The target is an acylphosphatase from Acidobacteriota, and the sequence shown may be one domain of the protein. Its site comprises exposed strands near both ends of the chain, along with part of a neighbouring helix. The starting design is a 73-residue minibinder with two helices and two strands.

Target sequence: MGRRNCPPGFHGRTRHLRRKKGDASATIFGLVSETRLAKRYFVSGTVQGVGYRFFTQRAAEKLGIGGFVRNLWDGRVEVLAIGTPEQHKELRRLLERGPIGSDVTVVLEEPAAVEAQYEGGFVIHPSA

Starting design: PSAEEIRKALEEIIYRMWEEFGVEYALSASIDDDGDIYLYLDDDYPEFSEEQAEAILDATNEAVEEALEELAQ

Backbone model:
Amino acid sequence: MGRRNCPPGFHGRTRHLRRKKGDASATIFGLVSETRLAKRYFVSGTVQGVGYRFFTQRAAEKLGIGGFVRNLWDGRVEVLAIGTPEQHKELRRLLERGPIGSDVTVVLEEPAAVEAQYEGGFVIHPSA
Amino acid sequence: PSAEEIRKALEEIIYRMWEEFGVEYALSASIDDDGDIYLYLDDDYPEFSEEQAEAILDATNEAVEEALEELAQ
């Protein structure tokens, strides 16, 4: 069945608002595209009790991303993800959309340290 | 301004745009680790005309720029 096999981002529109002025640091990314990075994502909105953690785990498994997802006591969902820049771009798009039944307001992305214990899989952690 | 101040302002704007345009599951924002802000509109459901999508994104963009100017003061 050929239904919606396009990448998720093809259905939507993105408007970029650049707020951070950086020097030439961005020119280095193209030289290390295979390097795995750790990033932490915080997802706000109606994102708990709607299958968000399972959705995230399935997405990470299909992408080959290591890490964890958990609910936070403030109502957000936290994701630690270890993957290539391309895997992170795809994960961010999926997090912005979320599963049916969720309503995402903001996805906040932060750098994180790579932790070897999470490179081999993606798990759901207890709430924090 | 801190990342948390920006996130809070964006979330308030997104809730307002949801109410104004009826786009609860279609419009969201993100902040990447370089501090760049992205507005995302899922126009598969409901299907928006080009004009409707631009109006939603333009209104949201204007609100975000105004909030960021205020936070920078």

All structures and outcomes described here are unverified predictions from a structural model, not measurements.

The binder's first strand pairs with target T105, V107 and E109, and its second with target R13, R15 and L17. Its first helix lies over target D103 to V106, and its second over target R13 to R19. Edits always refer to the binder. Each variant is made from, and compared with, the reference: the best design so far, initially the starting one.

## Variant 1: W18Q + S30T + I37L

The predicted result of W18Q + S30T + I37L is a large setback, with no reliable pose. In the reference, binder W18 in the first helix covers target D103 to T105, binder S30 hydrogen-bonds to target E96, and binder I37 pairs with target L17. Losing the broad tryptophan ring is a plausible cause, but both strands change too.

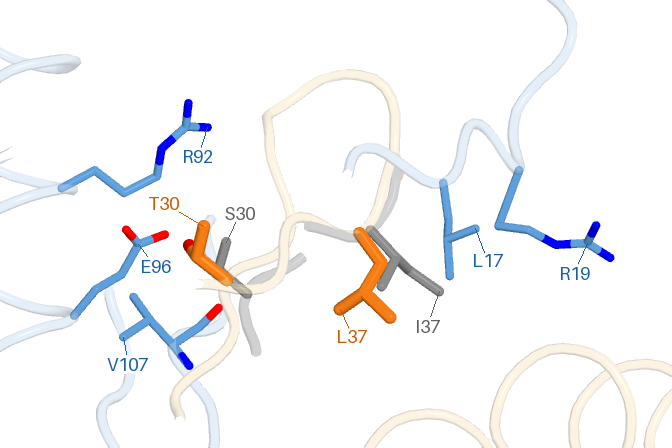
S30T and I37L laid onto the reference pose near target L17, R19, E96 and V107, with old side chains gray, new ones orange and target residues blue. The close-ups each come from a single predicted structure, whose polar contacts are dashed; the description keeps to bonds found in a majority of the models.

## Variant 2: A3I + R7Q

The A3I + R7Q variant's predicted affinity decreases. In the first helix, binder I3 now packs on target L108, while binder Q7 replaces a like-charge approach to target R76 with hydrogen bonds to it and to the target F42 backbone. These look favorable locally, but the pose shifts, and binder S28 loses its contacts with target E96 and V104. That cost may outweigh the gains.

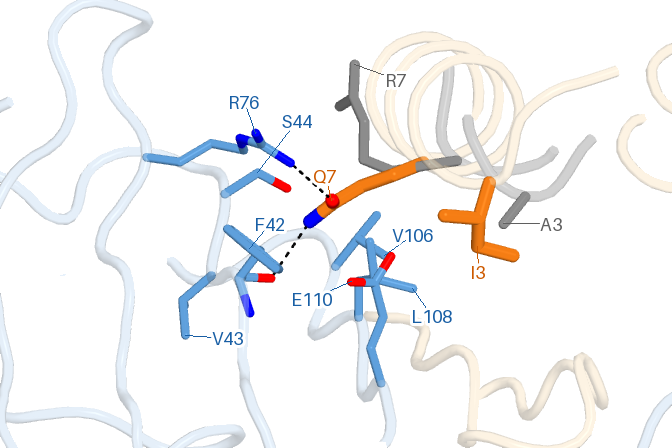
R7Q and A3I beside target F42, R76, V106 and L108.

## Variant 3: R7Q + S30P

The R7Q + S30P variant shows much poorer predicted binding, and the model cannot place it confidently. Proline removes the hydroxyl that binder S30 offers target E96, and it lacks the backbone NH needed for regular strand pairing. Since R7Q still allowed a pose alongside A3I, proline is the likelier cause.

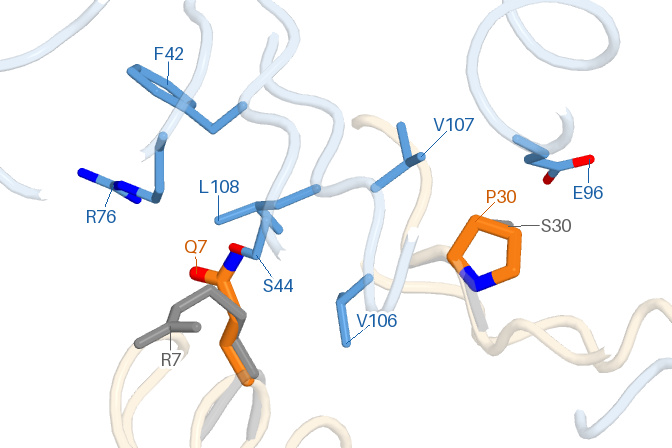
R7Q and S30P laid onto the reference pose near target R76, E96, V106 and V107.

## Variant 4: E4Q + L39N

For E4Q + L39N, the prediction is a large setback without a dependable pose. Binder E4 has no steady target contact in the reference, whereas binder L39, in the second strand, pairs with target R15 and packs on target L17. A short polar asparagine probably suits that hydrophobic contact poorly, though the edit is not tested alone.

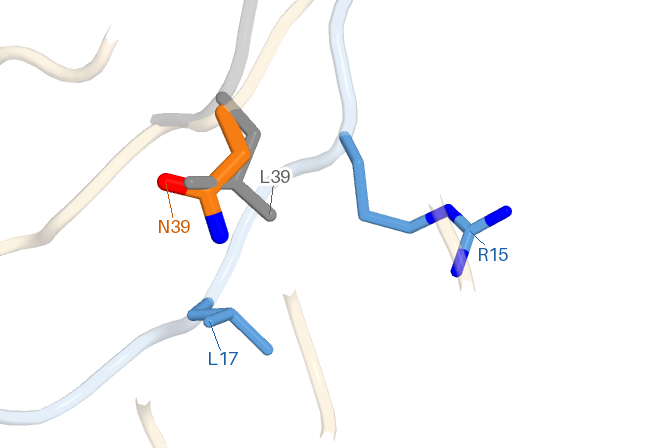
L39N laid onto the reference pose beside target R15 and L17.

## Variant 5: D36E + L39R

The D36E + L39R variant's computed affinity falls sharply, and its placement is uncertain. Binder D36, in the second strand, hydrogen-bonds to target H16 and forms a salt bridge with target R18. Glutamate keeps the charge but changes its reach. Arginine at binder position 39 puts a positive charge near target R15, and either edit could disturb the strand.

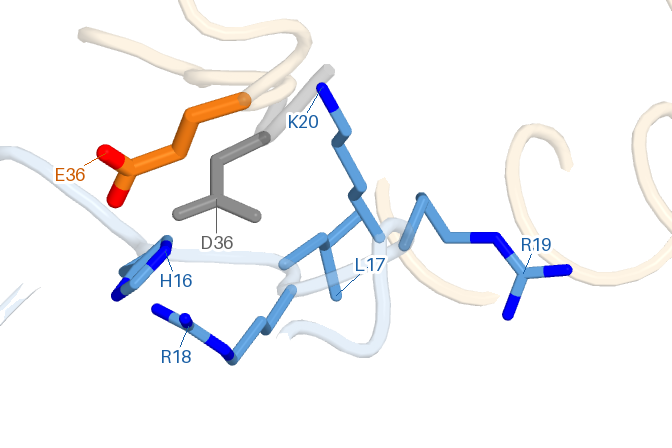
D36E laid onto the reference pose near target H16, L17 and R18.

## Variant 6: Y40R

The Y40R variant shows better predicted binding and becomes the reference. Binder Y40, in the second strand, packs on target G12 and E96; the arginine packs on target F10 and E96. A positive side chain beside that glutamate plausibly explains the gain, which comes despite binder S28 losing its hydrogen bond to the target E96 backbone.

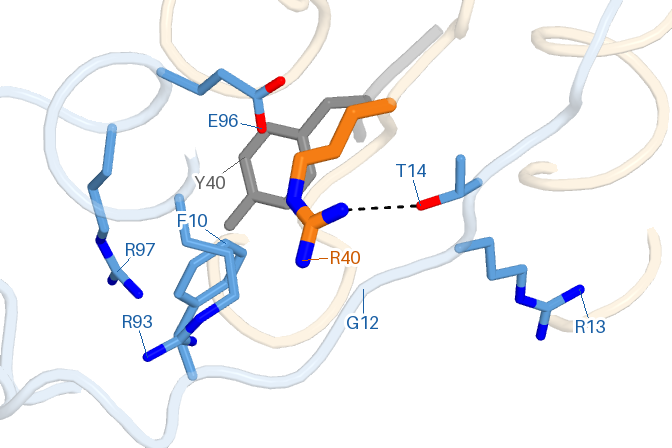
Y40R among target F10, G12, T14 and E96.

## Variant 7: Y25G + I31L + E50D

Y25G + I31L + E50D is a predicted improvement, and all three edits carry forward. The edited positions keep their roles: binder loop position 25 only grazes target D103, binder L31 still pairs with target V107 and E109 and packs on target L108, and binder D50 retains the salt bridge to target R13. Elsewhere, binder R7 and L10 gain packing on target L108 and V106 respectively, while some other packing is lost. The first helix may sit better, but the contacts single out no edit.

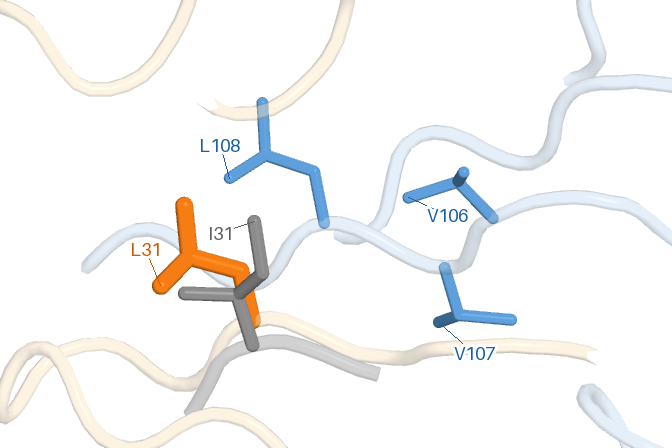
I31L beside target V106, V107 and L108.

## Variant 8: A29I + L39R + L41D

The A29I + L39R + L41D variant's predicted affinity drops steeply, leaving no trustworthy pose. All three positions pair through their backbones: binder A29 with target T105 and V107, binder L39 with target R15, and binder L41 with target R13. Added bulk in one strand and charges in the other could undermine the packing that holds those backbones in place.

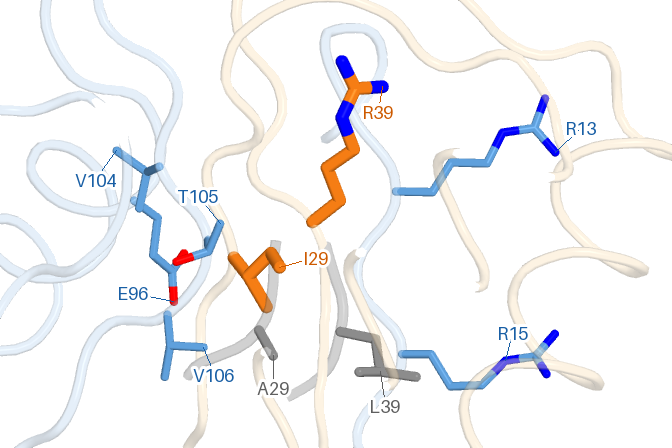
A29I and L39R laid onto the reference pose near target R13, R15, T105 and V106.

## Variant 9: W18S + F48Y + L68Y

The W18S + F48Y + L68Y variant shows much poorer modelled binding. Serine loses the packing of binder W18 on target D103, V104 and T105, and binder E11 trades its hydrogen bond to target T105 for one to target S44. Binder loop position 48 loses only a marginal contact with target R13, and binder Y68 packs on target R19 as leucine did. The missing tryptophan is the most plausible cause, consistent with the variant containing W18Q.

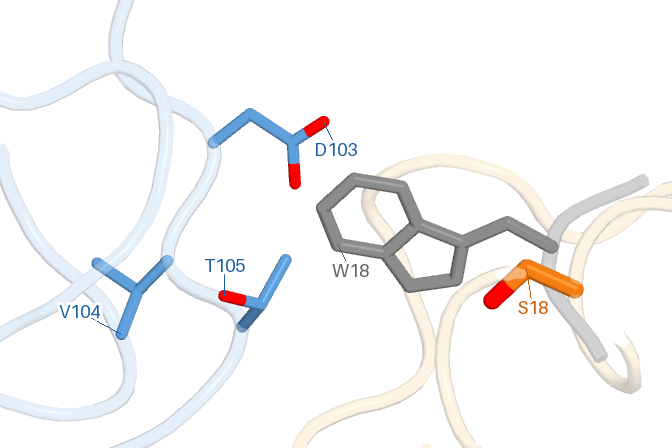
W18S beside target D103, V104 and T105.

## Variant 10: L27V + D43L + L57Q

The prediction for L27V + D43L + L57Q is a large setback, with no settled pose. In the reference, binder L27 only brushes target V104, loop residue D43 forms a salt bridge with target R13, and second-helix L57 packs on that same arginine. Changing both a charge partner and a nonpolar neighbour of target R13 may be costly, though the effects cannot be separated.

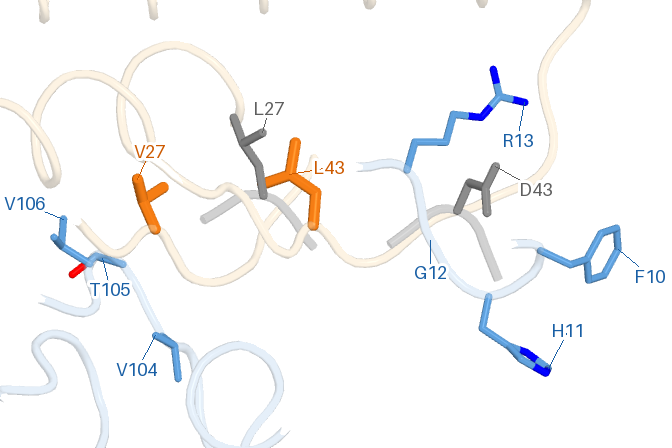
D43L and L27V laid onto the reference pose near target H11, R13 and V104.

## Variant 11: D33E

The D33E variant's predicted affinity is roughly maintained, so the reference stays. In the loop between the binder's strands, glutamate gives up the salt bridge to target K39 but gains a backbone hydrogen bond to target E109 and packing on target E109 and P111. The like-charge approach to target E109 remains, and the changes appear to cancel.

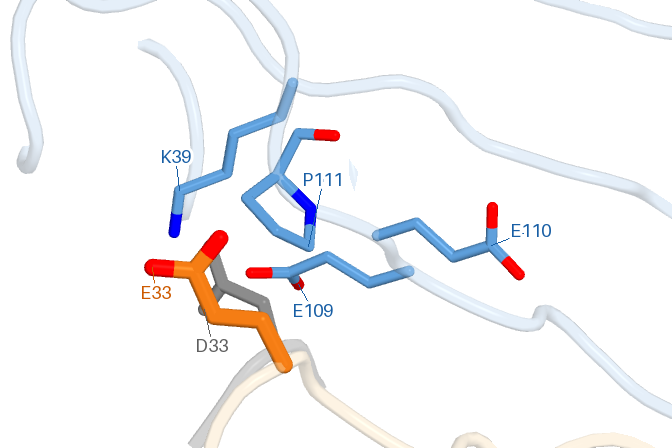
D33E among target K39, E109, E110 and P111.

## Variant 12: R40Y + D50E

The R40Y + D50E variant, which restores two starting residues, shows poorer predicted binding. Binder Y40 packs on target G12, E96 and R97, and binder E50 keeps the salt bridge to target R13, while binder E4 loses its bridge to target R76. Together with Y40R alone, this suggests that a positive charge near target E96 is worth more than aromatic packing, although D50E may contribute.

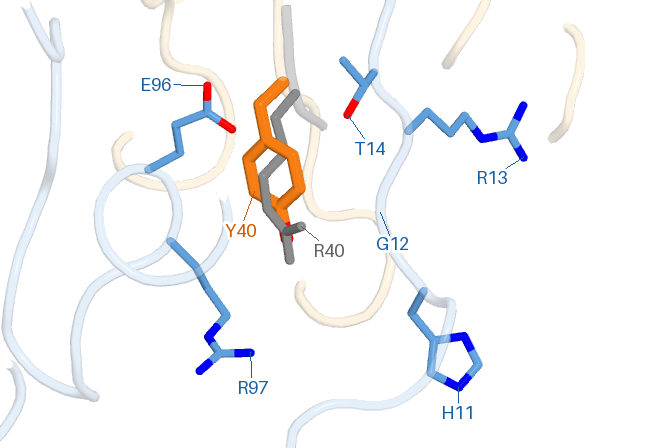
R40Y beside target G12, T14, E96 and R97.

## Variant 13: A29S

A29S alone is a large predicted setback, and no convincing pose emerges. Binder A29 bonds to target T105 and V107 through its backbone, which serine could also do, so the contacts do not explain the loss. The side chain may occupy a tight nonpolar space, which would also fit the result of the variant containing A29I.

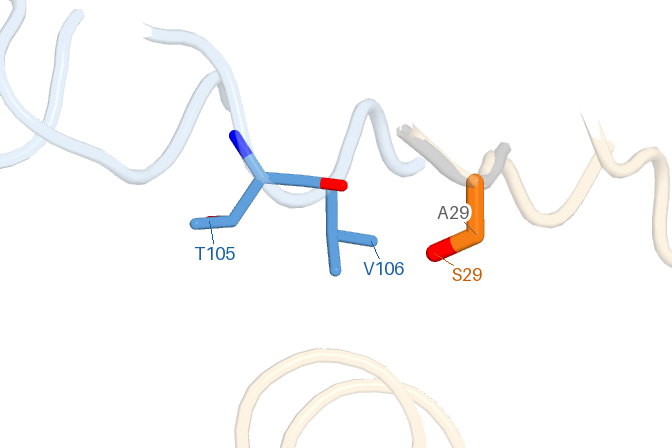
A29S laid onto the reference pose beside target T105 and V106.

## Variant 14: I14N + D36N + D58E

The I14N + D36N + D58E variant's expected affinity decreases greatly, and its pose is unresolved. I14N puts a polar group where the first helix packs on target T105. D36N removes the charge that pairs with target R18, and D58E lengthens the second helix's salt-bridge partner for target R15. The first two are chemically harsher, but none is isolated.

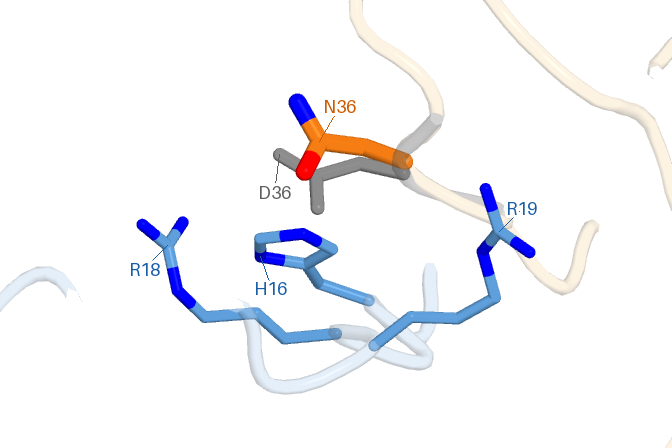
D36N laid onto the reference pose near target H16, R18 and R19.

## Variant 15: S28M + D42N

The S28M + D42N variant shows better predicted binding and becomes the reference. Binder S28, in the first strand, packs only on target V104; the longer, flexible methionine also reaches target E96, T105 and V107. Binder loop position 42 goes from glancing contact with target H11 and G12 to no steady contact, and binder D43 loses its salt bridge to target R13. Methionine's wider packing is the likely benefit, though D42N may share the credit.

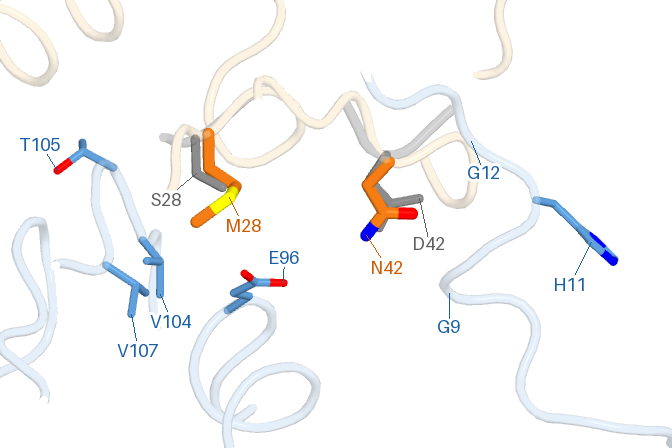
S28M and D42N with target H11, G12, E96, V104, T105 and V107.

## Variant 16: D36L + E65V

For D36L + E65V, the model predicts a large setback and finds no reliable placement. Leucine can reproduce neither the hydrogen bond from binder D36 to target H16 nor its salt bridge to target R18. E65V also shortens a second-helix side chain that packs on target L17. Every variant replacing binder D36 fares badly, suggesting that both its length and charge matter, but each carries other edits.

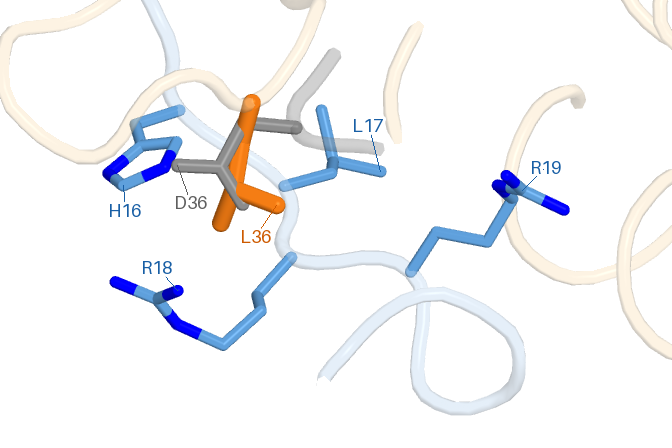
D36L laid onto the reference pose near target H16, L17 and R18.

## Variant 17: D33E

On this reference, the D33E variant's predicted affinity is again about the same, and the edit is not kept. Binder D33 already makes the backbone hydrogen bond to target E109. Glutamate preserves it but loses the salt bridge to target K39 and the packing on target P111, while binder R40 and N42 gain packing on target F10. The position seems to tolerate either acid.

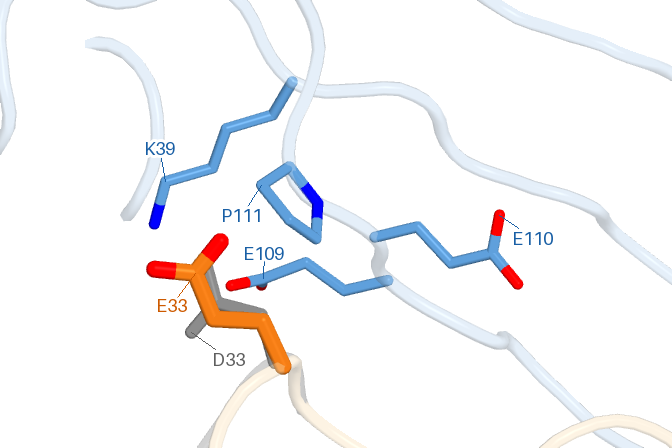
D33E beside target K39, E109, E110 and P111.

## The best design

The best design is variant 15, carrying Y25G + S28M + I31L + Y40R + D42N + E50D. It is predicted to bind far better than the starting design, with a confidently modelled interface in which binder R40 forms a salt bridge with target E96 and a hydrogen bond with target T14.

Final design: PSAEEIRKALEEIIYRMWEEFGVEGALMASLDDDGDIYLRLNDDYPEFSDEQAEAILDATNEAVEEALEELAQ

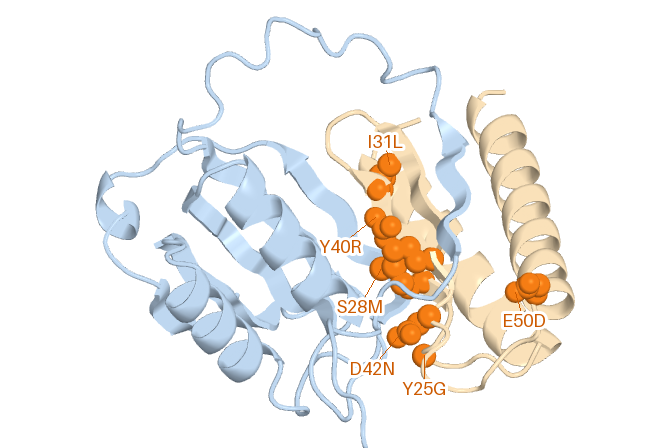
The whole final complex, with the target pale blue, the binder pale orange and side chains that differ from the start as orange spheres.

## What the target wants

The predictions favor a binder that pairs with both target strands: binder A29 and L31 against target T105, V107 and E109, and binder I37, L39 and L41 against target L17, R15 and R13. They favor alanine at binder position 29, where even serine is costly, and nonpolar side chains at the other pairing positions.

Around target D103 to V107, they favor broad hydrophobic cover from binder I14, W18 and M28. Target E96 is best met by arginine at binder position 40, with S30 as a hydrogen-bond partner. The basic target strand suits acids: binder D36 for target H16 and R18, and binder D50, E54 and D58 for target R13 and R15. Binder position 33 accepts aspartate or glutamate.

The predictions argue against proline in the first strand, polar or charged replacements for the second strand's leucines, shrinking binder W18 and replacing binder D36. These warnings rest on combined edits, so they are less certain than the single-edit results at binder positions 29, 33 and 40.